Client: The target is the uncharacterized 10.2 kDa protein in the GpA 5' region of Escherichia phage P2: MSIRIEIGERYVVTSDSFQFILHEKKRAESGKNAGQEWLAVVGYYPKLSQLVSGLMHHDILTGSAKSFADLNVQVEQLSKRCSEAFGSYGR

The starting design is an 80-residue minibinder: DPELEKEVAALEKEGDELLKQFKAALKDPGKRREAKKILIKILKVLIKLIKKVKDEKKKATYTSILKALGEIFYERFIAQ

The predicted pose of the binder on its target:
């Protein structure tokens, strides 16, 4: 399976046979592996719509929004990034 | 209606303060029960806001946030 779709700077979508895999990019900040990147699995989803919902939940829980206004901006920006990432792929 | 606008502003401020408290509680694994209680308060504030705000864009915003946080509440704090 060779599908790799970047969503913003933080997330990567891959797939196996019939499901989508949401990853979060991780980077070592210090130590002998500093600067090394890896992908941490966030979840497995049979459909992209379910992945988008799971991504939204994860981003809200781990993000820095401090107001409902900030949450709204975060949600709108993430929706835009998803549309850009999947719109070009889904031709 | 100035009195309704004051109620809405107070609820928005309360919601923002609760969100900050929720995020802080999430950073401490020993405060999971506290985080759950704070999230319940946030959901209640959002329900009140949806009923009181006149601005349709704000109403849609709060409805979307309520849906997302309600799903998180079920997934993170109920289904476990």
């Amino acid at each position: 399976m060779s599908i790799r779709i970047e969503i913003g700077e933080r997330y990567v979508v891959t797939s196996d046979s019939f499901q989508f895999i949401l990853h979060e990019k991780k980077r070592a900040e210090s130590g002998k592996n500093a600067g090394q990147e890896w992908l941490a699995v966030v979840g497995y989803y049979p459909k992209l719509s379910q992945l988008v919902s799971g991504l939204m939940h994860h981003d809200i829980l781990t993000g820095s929004a401090k107001s409902f206004a900030d949450l709204n901006v975060q949600v709108e920006q993430l929706s835009k990034r998803c549309s850009e990432a999947f719109g070009s792929y889904g031709r | 209606d100035p009195e309704l606008e004051k109620e809405v502003a107070a609820l928005e401020k309360e919601g923002d303060e609760l969100l900050k408290q929720f995020k802080a509680a999430l950073k401490d694994p020993g405060k999971r029960r506290e985080a759950k209680k704070i999230l319940i308060k946030i959901l209640k504030v959002l329900i009140k806001l949806i009923k009181k705000v006149k601005d349709e864009k704000k109403k849609a915003t709060y409805t979307s946030i309520l849906k997302a946080l309600g799903e998180i509440f079920y997934e993170r704090f109920i289904a476990q």

Where do they meet?

Consultant: Binder helix 1 lies along the target loop around Lys66, helix 2 covers target Phe68, and helix 3 reaches the target helices bearing His57, Ile60, Leu71 and Asn72. All structures and binding effects are predictions, not measurements, and may be mistaken. Each variant is compared with the parent, the best design so far.

Client: Binder Glu71 touches and hydrogen-bonds to target His57. Does p.Glu71Asp leave the target bound more firmly?

Consultant: No, about as firmly, by prediction. Asp loses the hydrogen bond but stays against the ring, suggesting that bond is dispensable.

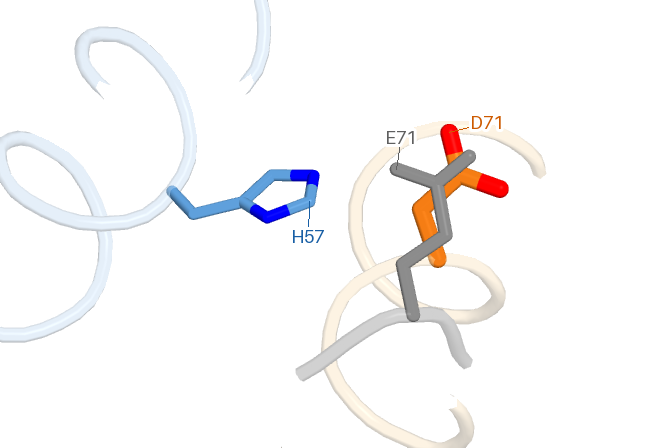
The p.Glu71Asp edit beside target His57, with the old side chain gray, the new one orange and the target blue. These views use one predicted model apiece and draw its polar contacts as dashes; the discussion ignores those that don't recur across predictions.

Client: Binder Asp16 touches target Ser67 and hydrogen-bonds to the Phe68 backbone. Which way does p.Asp16Trp move binding?

Consultant: Downward: predicted binding deteriorates. Trp cannot be placed reliably, but losing a hydrogen-bond acceptor and adding so much bulk may suit this spot poorly.

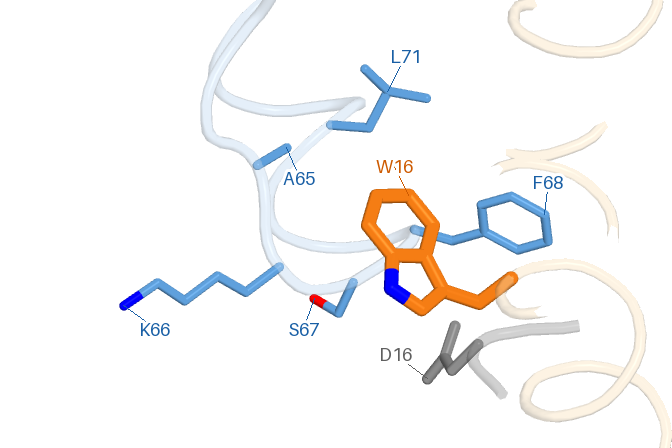
The p.Asp16Trp edit near target Ser67 and Phe68.

Client: Binder Lys23 hydrogen-bonds to the target backbone at Ile60, Gly63 and Ala65. What is the impact of p.Lys23Met?

Consultant: Predicted binding strength increases greatly, and this becomes the parent. Met only grazes those residues, while binder Leu19 gains target Ala65. Sparing a charge from partial burial might help, but the contacts don't explain so large a gain.

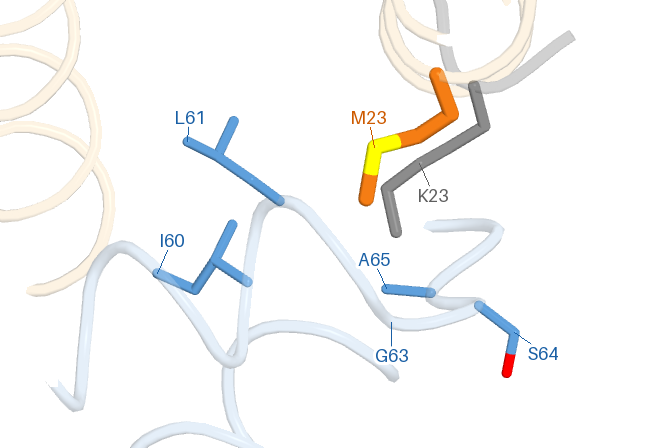
The p.Lys23Met edit near target Ile60, Gly63 and Ala65.

Client: Binder Thr61 rests against target Asn72. Say we make p.Thr61Ser: gain, loss or no real change?

Consultant: No real change is predicted. Ser touches and hydrogen-bonds to Asn72, so Thr's methyl group seems unnecessary.

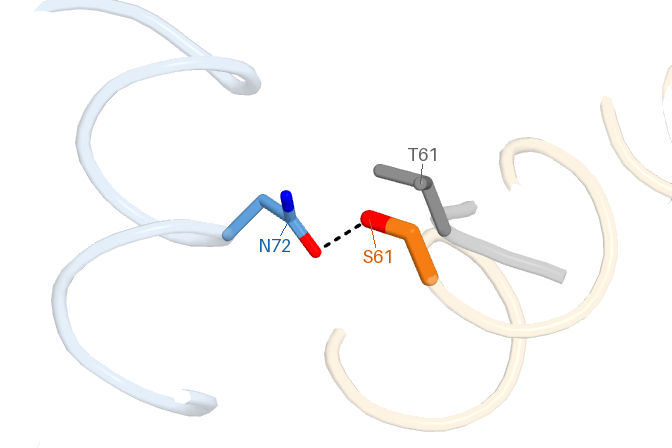
The p.Thr61Ser edit beside target Asn72.

Client: Back at binder Glu71, against target His57, does p.Glu71Asn give a firmer hold?

Consultant: No, a looser one is predicted. Asn keeps a hydrogen bond but stops nestling against the ring. Binder Glu75 trades its His57 hydrogen bond for packing, and binder Leu19 and Ile65 leave target Leu71. Given the Asp result, close fit at position 71 may matter more than its hydrogen bond; negative charge could also count.

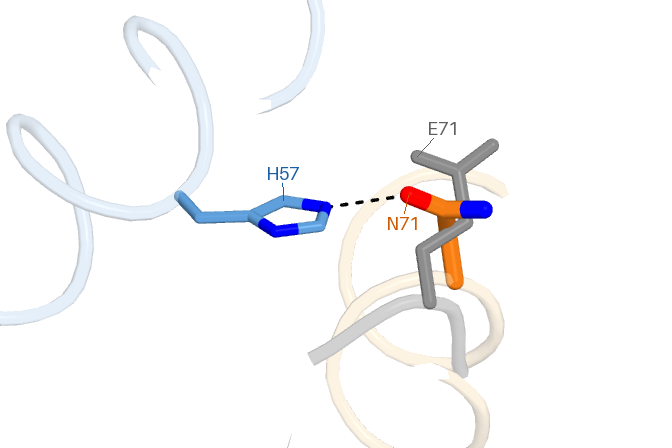
The p.Glu71Asn edit beside target His57.

Client: Binder Lys13, in helix 1, has no lasting target contact. In which direction does p.Lys13Glu shift binding?

Consultant: Downward, in the prediction. Glu makes no lasting contact either, yet binder Tyr62 and Ile65 lose target Phe68, among other shifts. The charge reversal presumably acts indirectly.

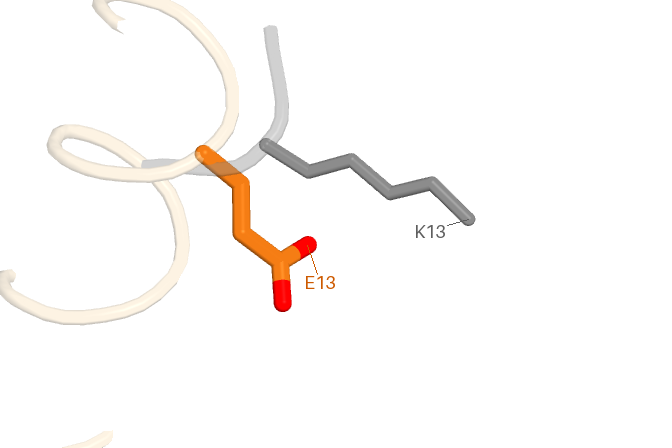
The p.Lys13Glu edit, with no target residue near enough to draw.

Client: Binder Leu19 touches target Ala65, Lys66, Ser67 and Leu71. How does p.Leu19Val affect binding strength?

Consultant: It is predicted to increase slightly, and the edit is carried forward. Val exchanges Ala65 for target Phe68, which binder Val45 now also reaches. The shorter side chain may let that ring settle closer.

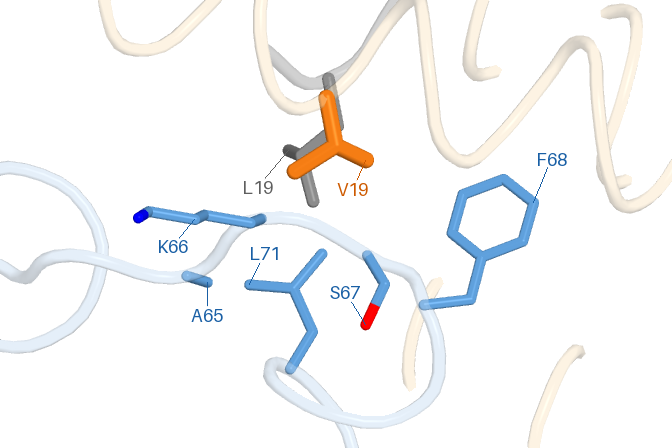
The p.Leu19Val edit near target Ala65, Phe68 and Leu71.

Client: Binder Arg76 leans on target Leu61. Gain, loss or neither for p.Arg76Ser?

Consultant: Neither, as modelled. Ser hardly reaches Leu61, and binder Glu75 loses its hydrogen bond to target His57, so both contacts look secondary.

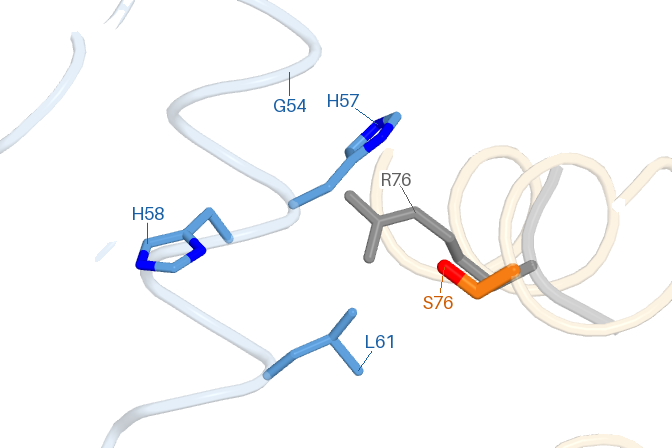
The p.Arg76Ser edit near target His57 and Leu61.

Client: Binder Lys20 lies against target Lys66. I'm curious whether p.Lys20Val binds more firmly.

Consultant: No, the expected hold is about the same. Val keeps that contact, which apparently needs only some hydrocarbon surface.

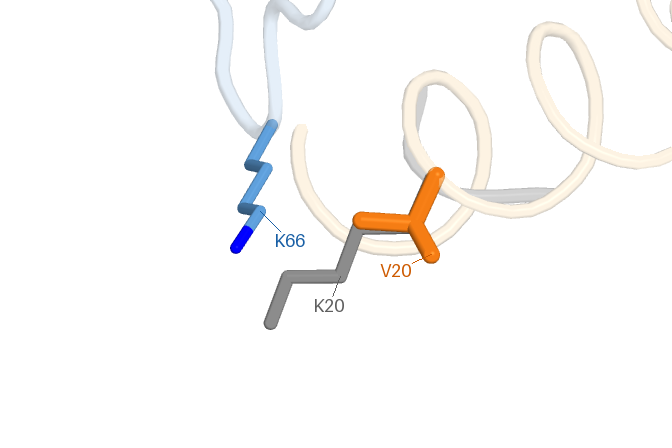
The p.Lys20Val edit beside target Lys66.

Client: In this parent, binder Met23 touches target Gly63. Which way does the reversal, p.Met23Lys, take binding?

Consultant: Neither way appreciably, by prediction, so Met stays. Lys regains hydrogen bonds to the target backbone at Ile60 and Gly63. Met's earlier advantage may depend on its neighbours, since binder position 19 now holds Val; charge burial alone cannot explain both results.

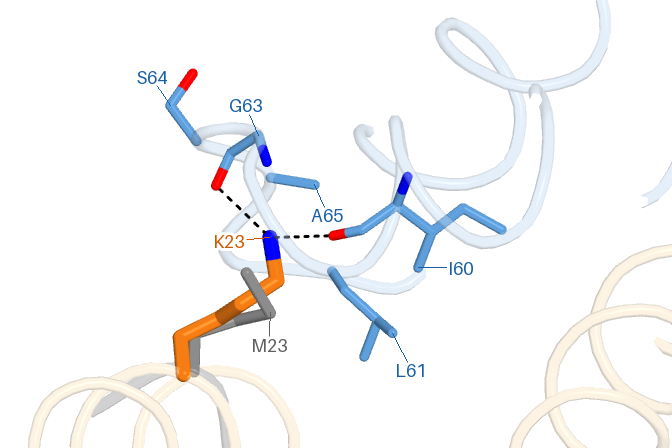
The p.Met23Lys edit near target Ile60 and Gly63.

Client: Binder Ile65 sits against target Phe68, Leu71 and Asn72. What does p.Ile65Phe do?

Consultant: Computed binding strength decreases sharply. Phe touches the same residues, but binder Lys20 loses target Lys66, and binder Phe22 and Leu26 lose target Leu61. The bulky ring probably acts as a wedge, lifting helix 1 away.

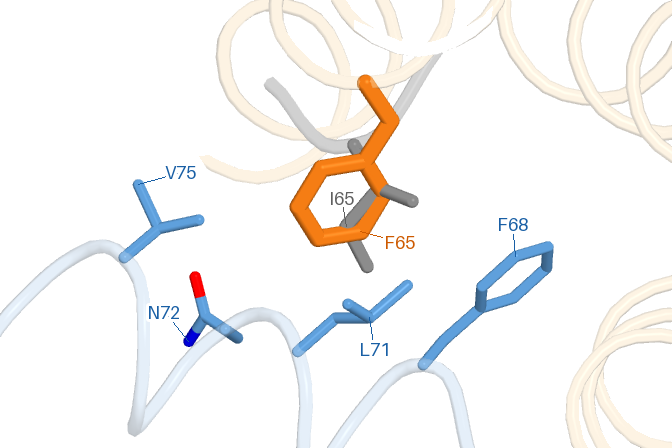
The p.Ile65Phe edit near target Phe68, Leu71 and Asn72.

Client: Binder Val19 touches target Lys66 through Phe68 and Leu71, and binder Thr61 meets target Asn72. Binder Ser64 skims target Val75, as binder Ala68 does target His57 and Ile60. Say we make p.Val19Leu/p.Thr61Met/p.Ser64Lys/p.Ala68Leu: gain, loss or no real change?

Consultant: A predicted gain, making this the parent. Leu19 touches target Ala65 and Ser67, and Met61 keeps target Asn72. Lys64 hydrogen-bonds to Asn72, lies along target Val75 and forms a salt bridge with target Glu76. Leu68 reaches target Ile60 and Val75. Longer helix 3 side chains plausibly fill unused space, though no single edit can take the credit.

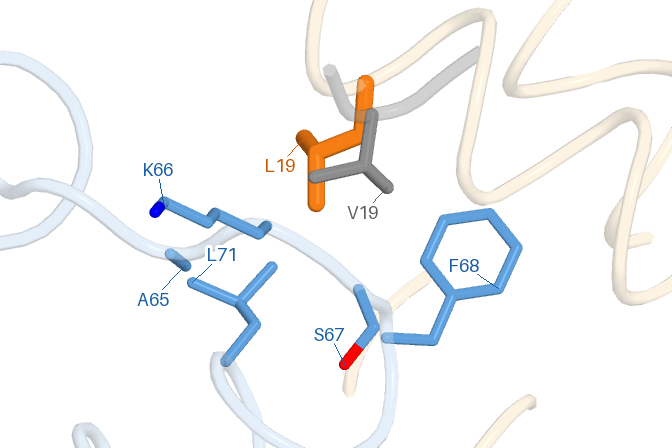
The p.Val19Leu edit near target Ala65, Ser67 and Phe68.

Client: With binder Lys64 engaging target Asn72, Val75 and Glu76, does p.Lys64His tighten the hold?

Consultant: No, it is modelled as about equally firm. His only brushes Val75 and Glu76, which argues that the salt bridge is not essential.

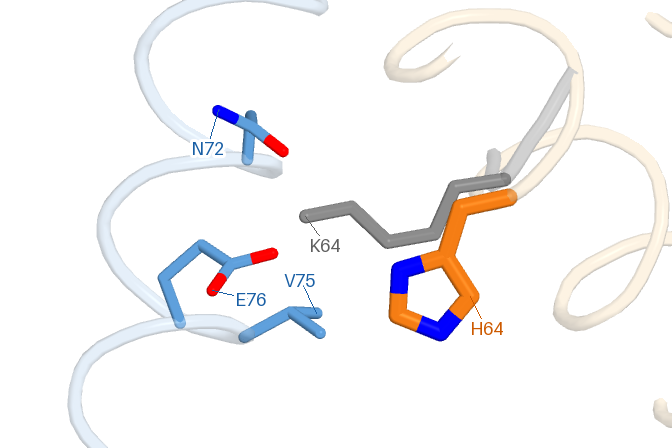
The p.Lys64His edit near target Asn72, Val75 and Glu76.

Client: Binder Asp16 still meets target Ser67 and the Phe68 backbone. Up or down for p.Asp16Glu?

Consultant: Predicted binding stays level. Glu keeps Ser67 without the backbone hydrogen bond, so Trp's trouble is more likely bulk or lost charge than that bond.

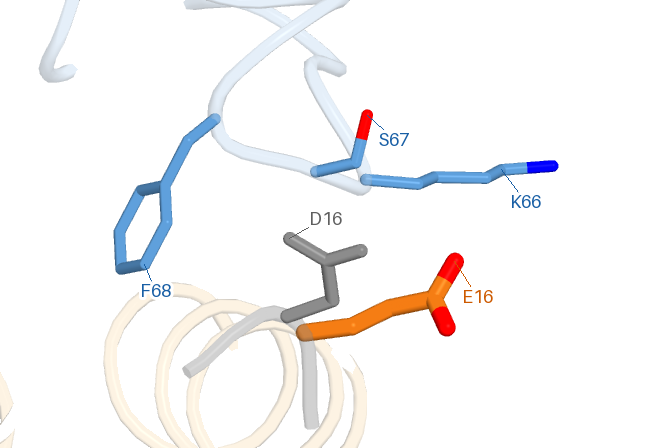
The p.Asp16Glu edit near target Ser67 and Phe68.

Client: Binder Lys20 still touches target Lys66. What is the impact of p.Lys20Val on this parent?

Consultant: Expected binding strength is essentially unaffected. Val again keeps Lys66, although binder Leu26 slips off target Leu61. The position seems tolerant in both settings.

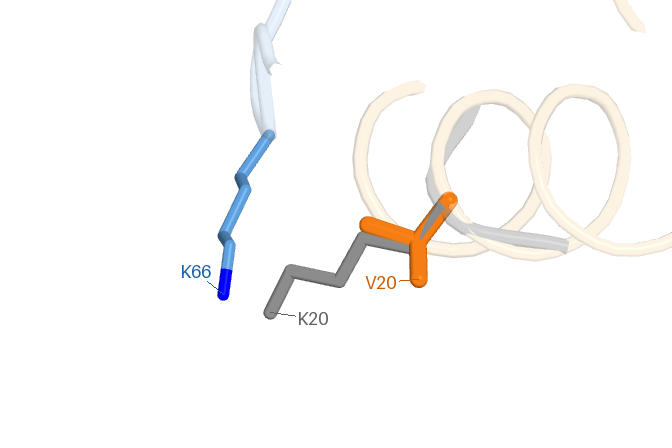
The p.Lys20Val edit next to target Lys66.

Client: Binder Asp16 holds target Ser67 and Phe68, while binder Met61, Lys64 and Leu68 together cover target Ile60, Asn72, Val75 and Glu76. Gain, loss or neither for p.Asp16Glu/p.Met61Ile/p.Lys64Ala/p.Leu68Ala?

Consultant: A large predicted loss. Ile61 keeps Asn72, but Glu16 merely grazes target Lys66, Ala64 has no stable contact, and Ala68 scarcely reaches target His57 and Ile60. Since Glu16 alone is tolerated, the shrunken helix 3 surface is the likelier cause, though the edits cannot be separated.

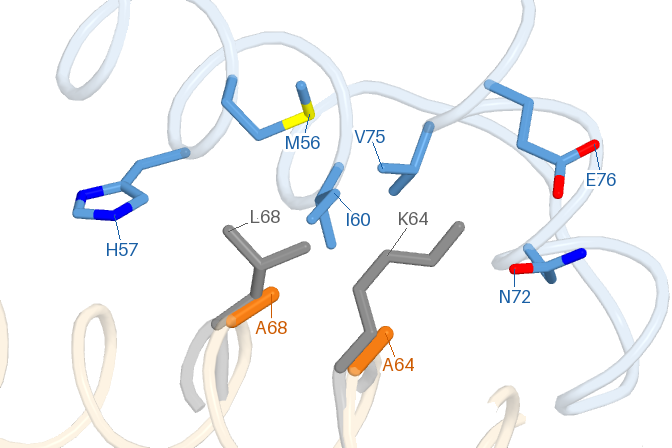
The p.Lys64Ala/p.Leu68Ala edits near target Ile60, Val75 and Glu76.

Client: Binder Leu19 touches target Ala65 and Ser67. Is the target held more firmly with p.Leu19Gln?

Consultant: No, about as firmly, in the prediction. Gln lies against target Lys66 and Ser67 and hydrogen-bonds to the Ala65 backbone, which perhaps compensates for its polarity.

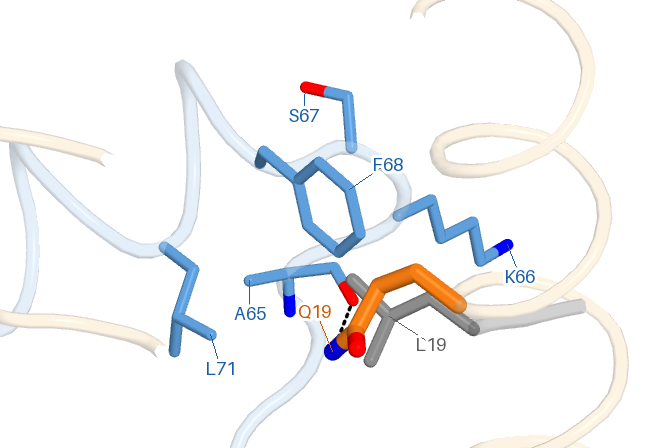
The p.Leu19Gln edit near target Ala65, Lys66 and Ser67.

Client: Binder Gly15 is just within reach of target Phe68. Which direction for p.Gly15Leu?

Consultant: No clear shift is predicted. Leu meets Phe68, but binder Ile42 and Leu49 lose it, so packing around the ring seems rearranged more than improved.

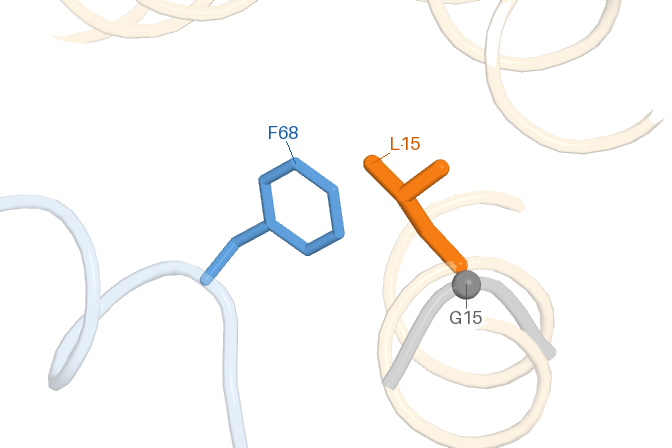
The p.Gly15Leu edit beside target Phe68.

Client: Binder Ile65 now touches target Phe68 and Leu71. How does p.Ile65Leu affect binding strength?

Consultant: It is computed to be about the same. Leu keeps both contacts and, unlike Phe, matches Ile in size, which is probably why it fits.

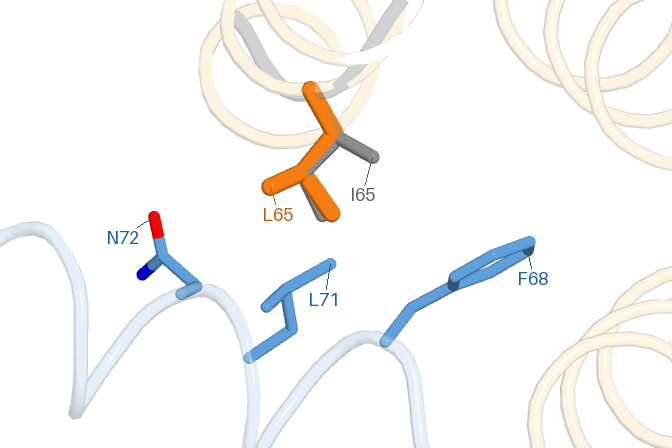
The p.Ile65Leu edit near target Phe68 and Leu71.

Client: Which design ranks best overall?

Consultant: The one carrying p.Lys23Met/p.Thr61Met/p.Ser64Lys/p.Ala68Leu, with position 19 back at Leu: DPELEKEVAALEKEGDELLKQFMAALKDPGKRREAKKILIKILKVLIKLIKKVKDEKKKAMYTKILKLLGEIFYERFIAQ

It is predicted to bind far better than the start, with a confidently modelled interface.

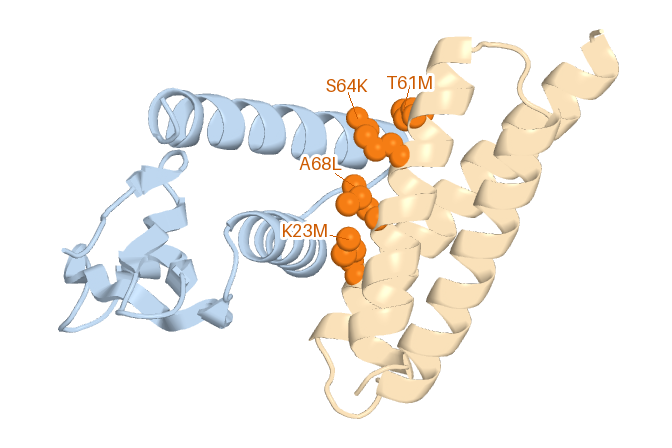
The final complex, with the target pale blue, the binder pale orange and side chains that differ from the start as orange spheres.

Client: So what does this target want from a binder?

Consultant: The predictions favor a hydrophobic cradle for target Phe68, made of binder Ile42, Leu46, Leu49, Tyr62 and either Ile or Leu at 65. They also favor nonpolar cover for target Ile60 and Leu61 from binder Phe22, Met23 and Ile72, though Met's advantage depends on context. Along helix 3, binder Met61, Lys64 and Leu68 are favored as a group, with His acceptable at 64.

Acidic residues do best among those tried at binder 16, beside the target loop, and binder 71, against target His57. Binder positions 15, 19, 20 and 76 are more forgiving. The predictions disfavor large aromatics at 16 or 65, Asn at 71, Glu at 13, and the combination that trims 64 and 68 to Ala. Overall, they reward well-fitted packing more than any single hydrogen bond.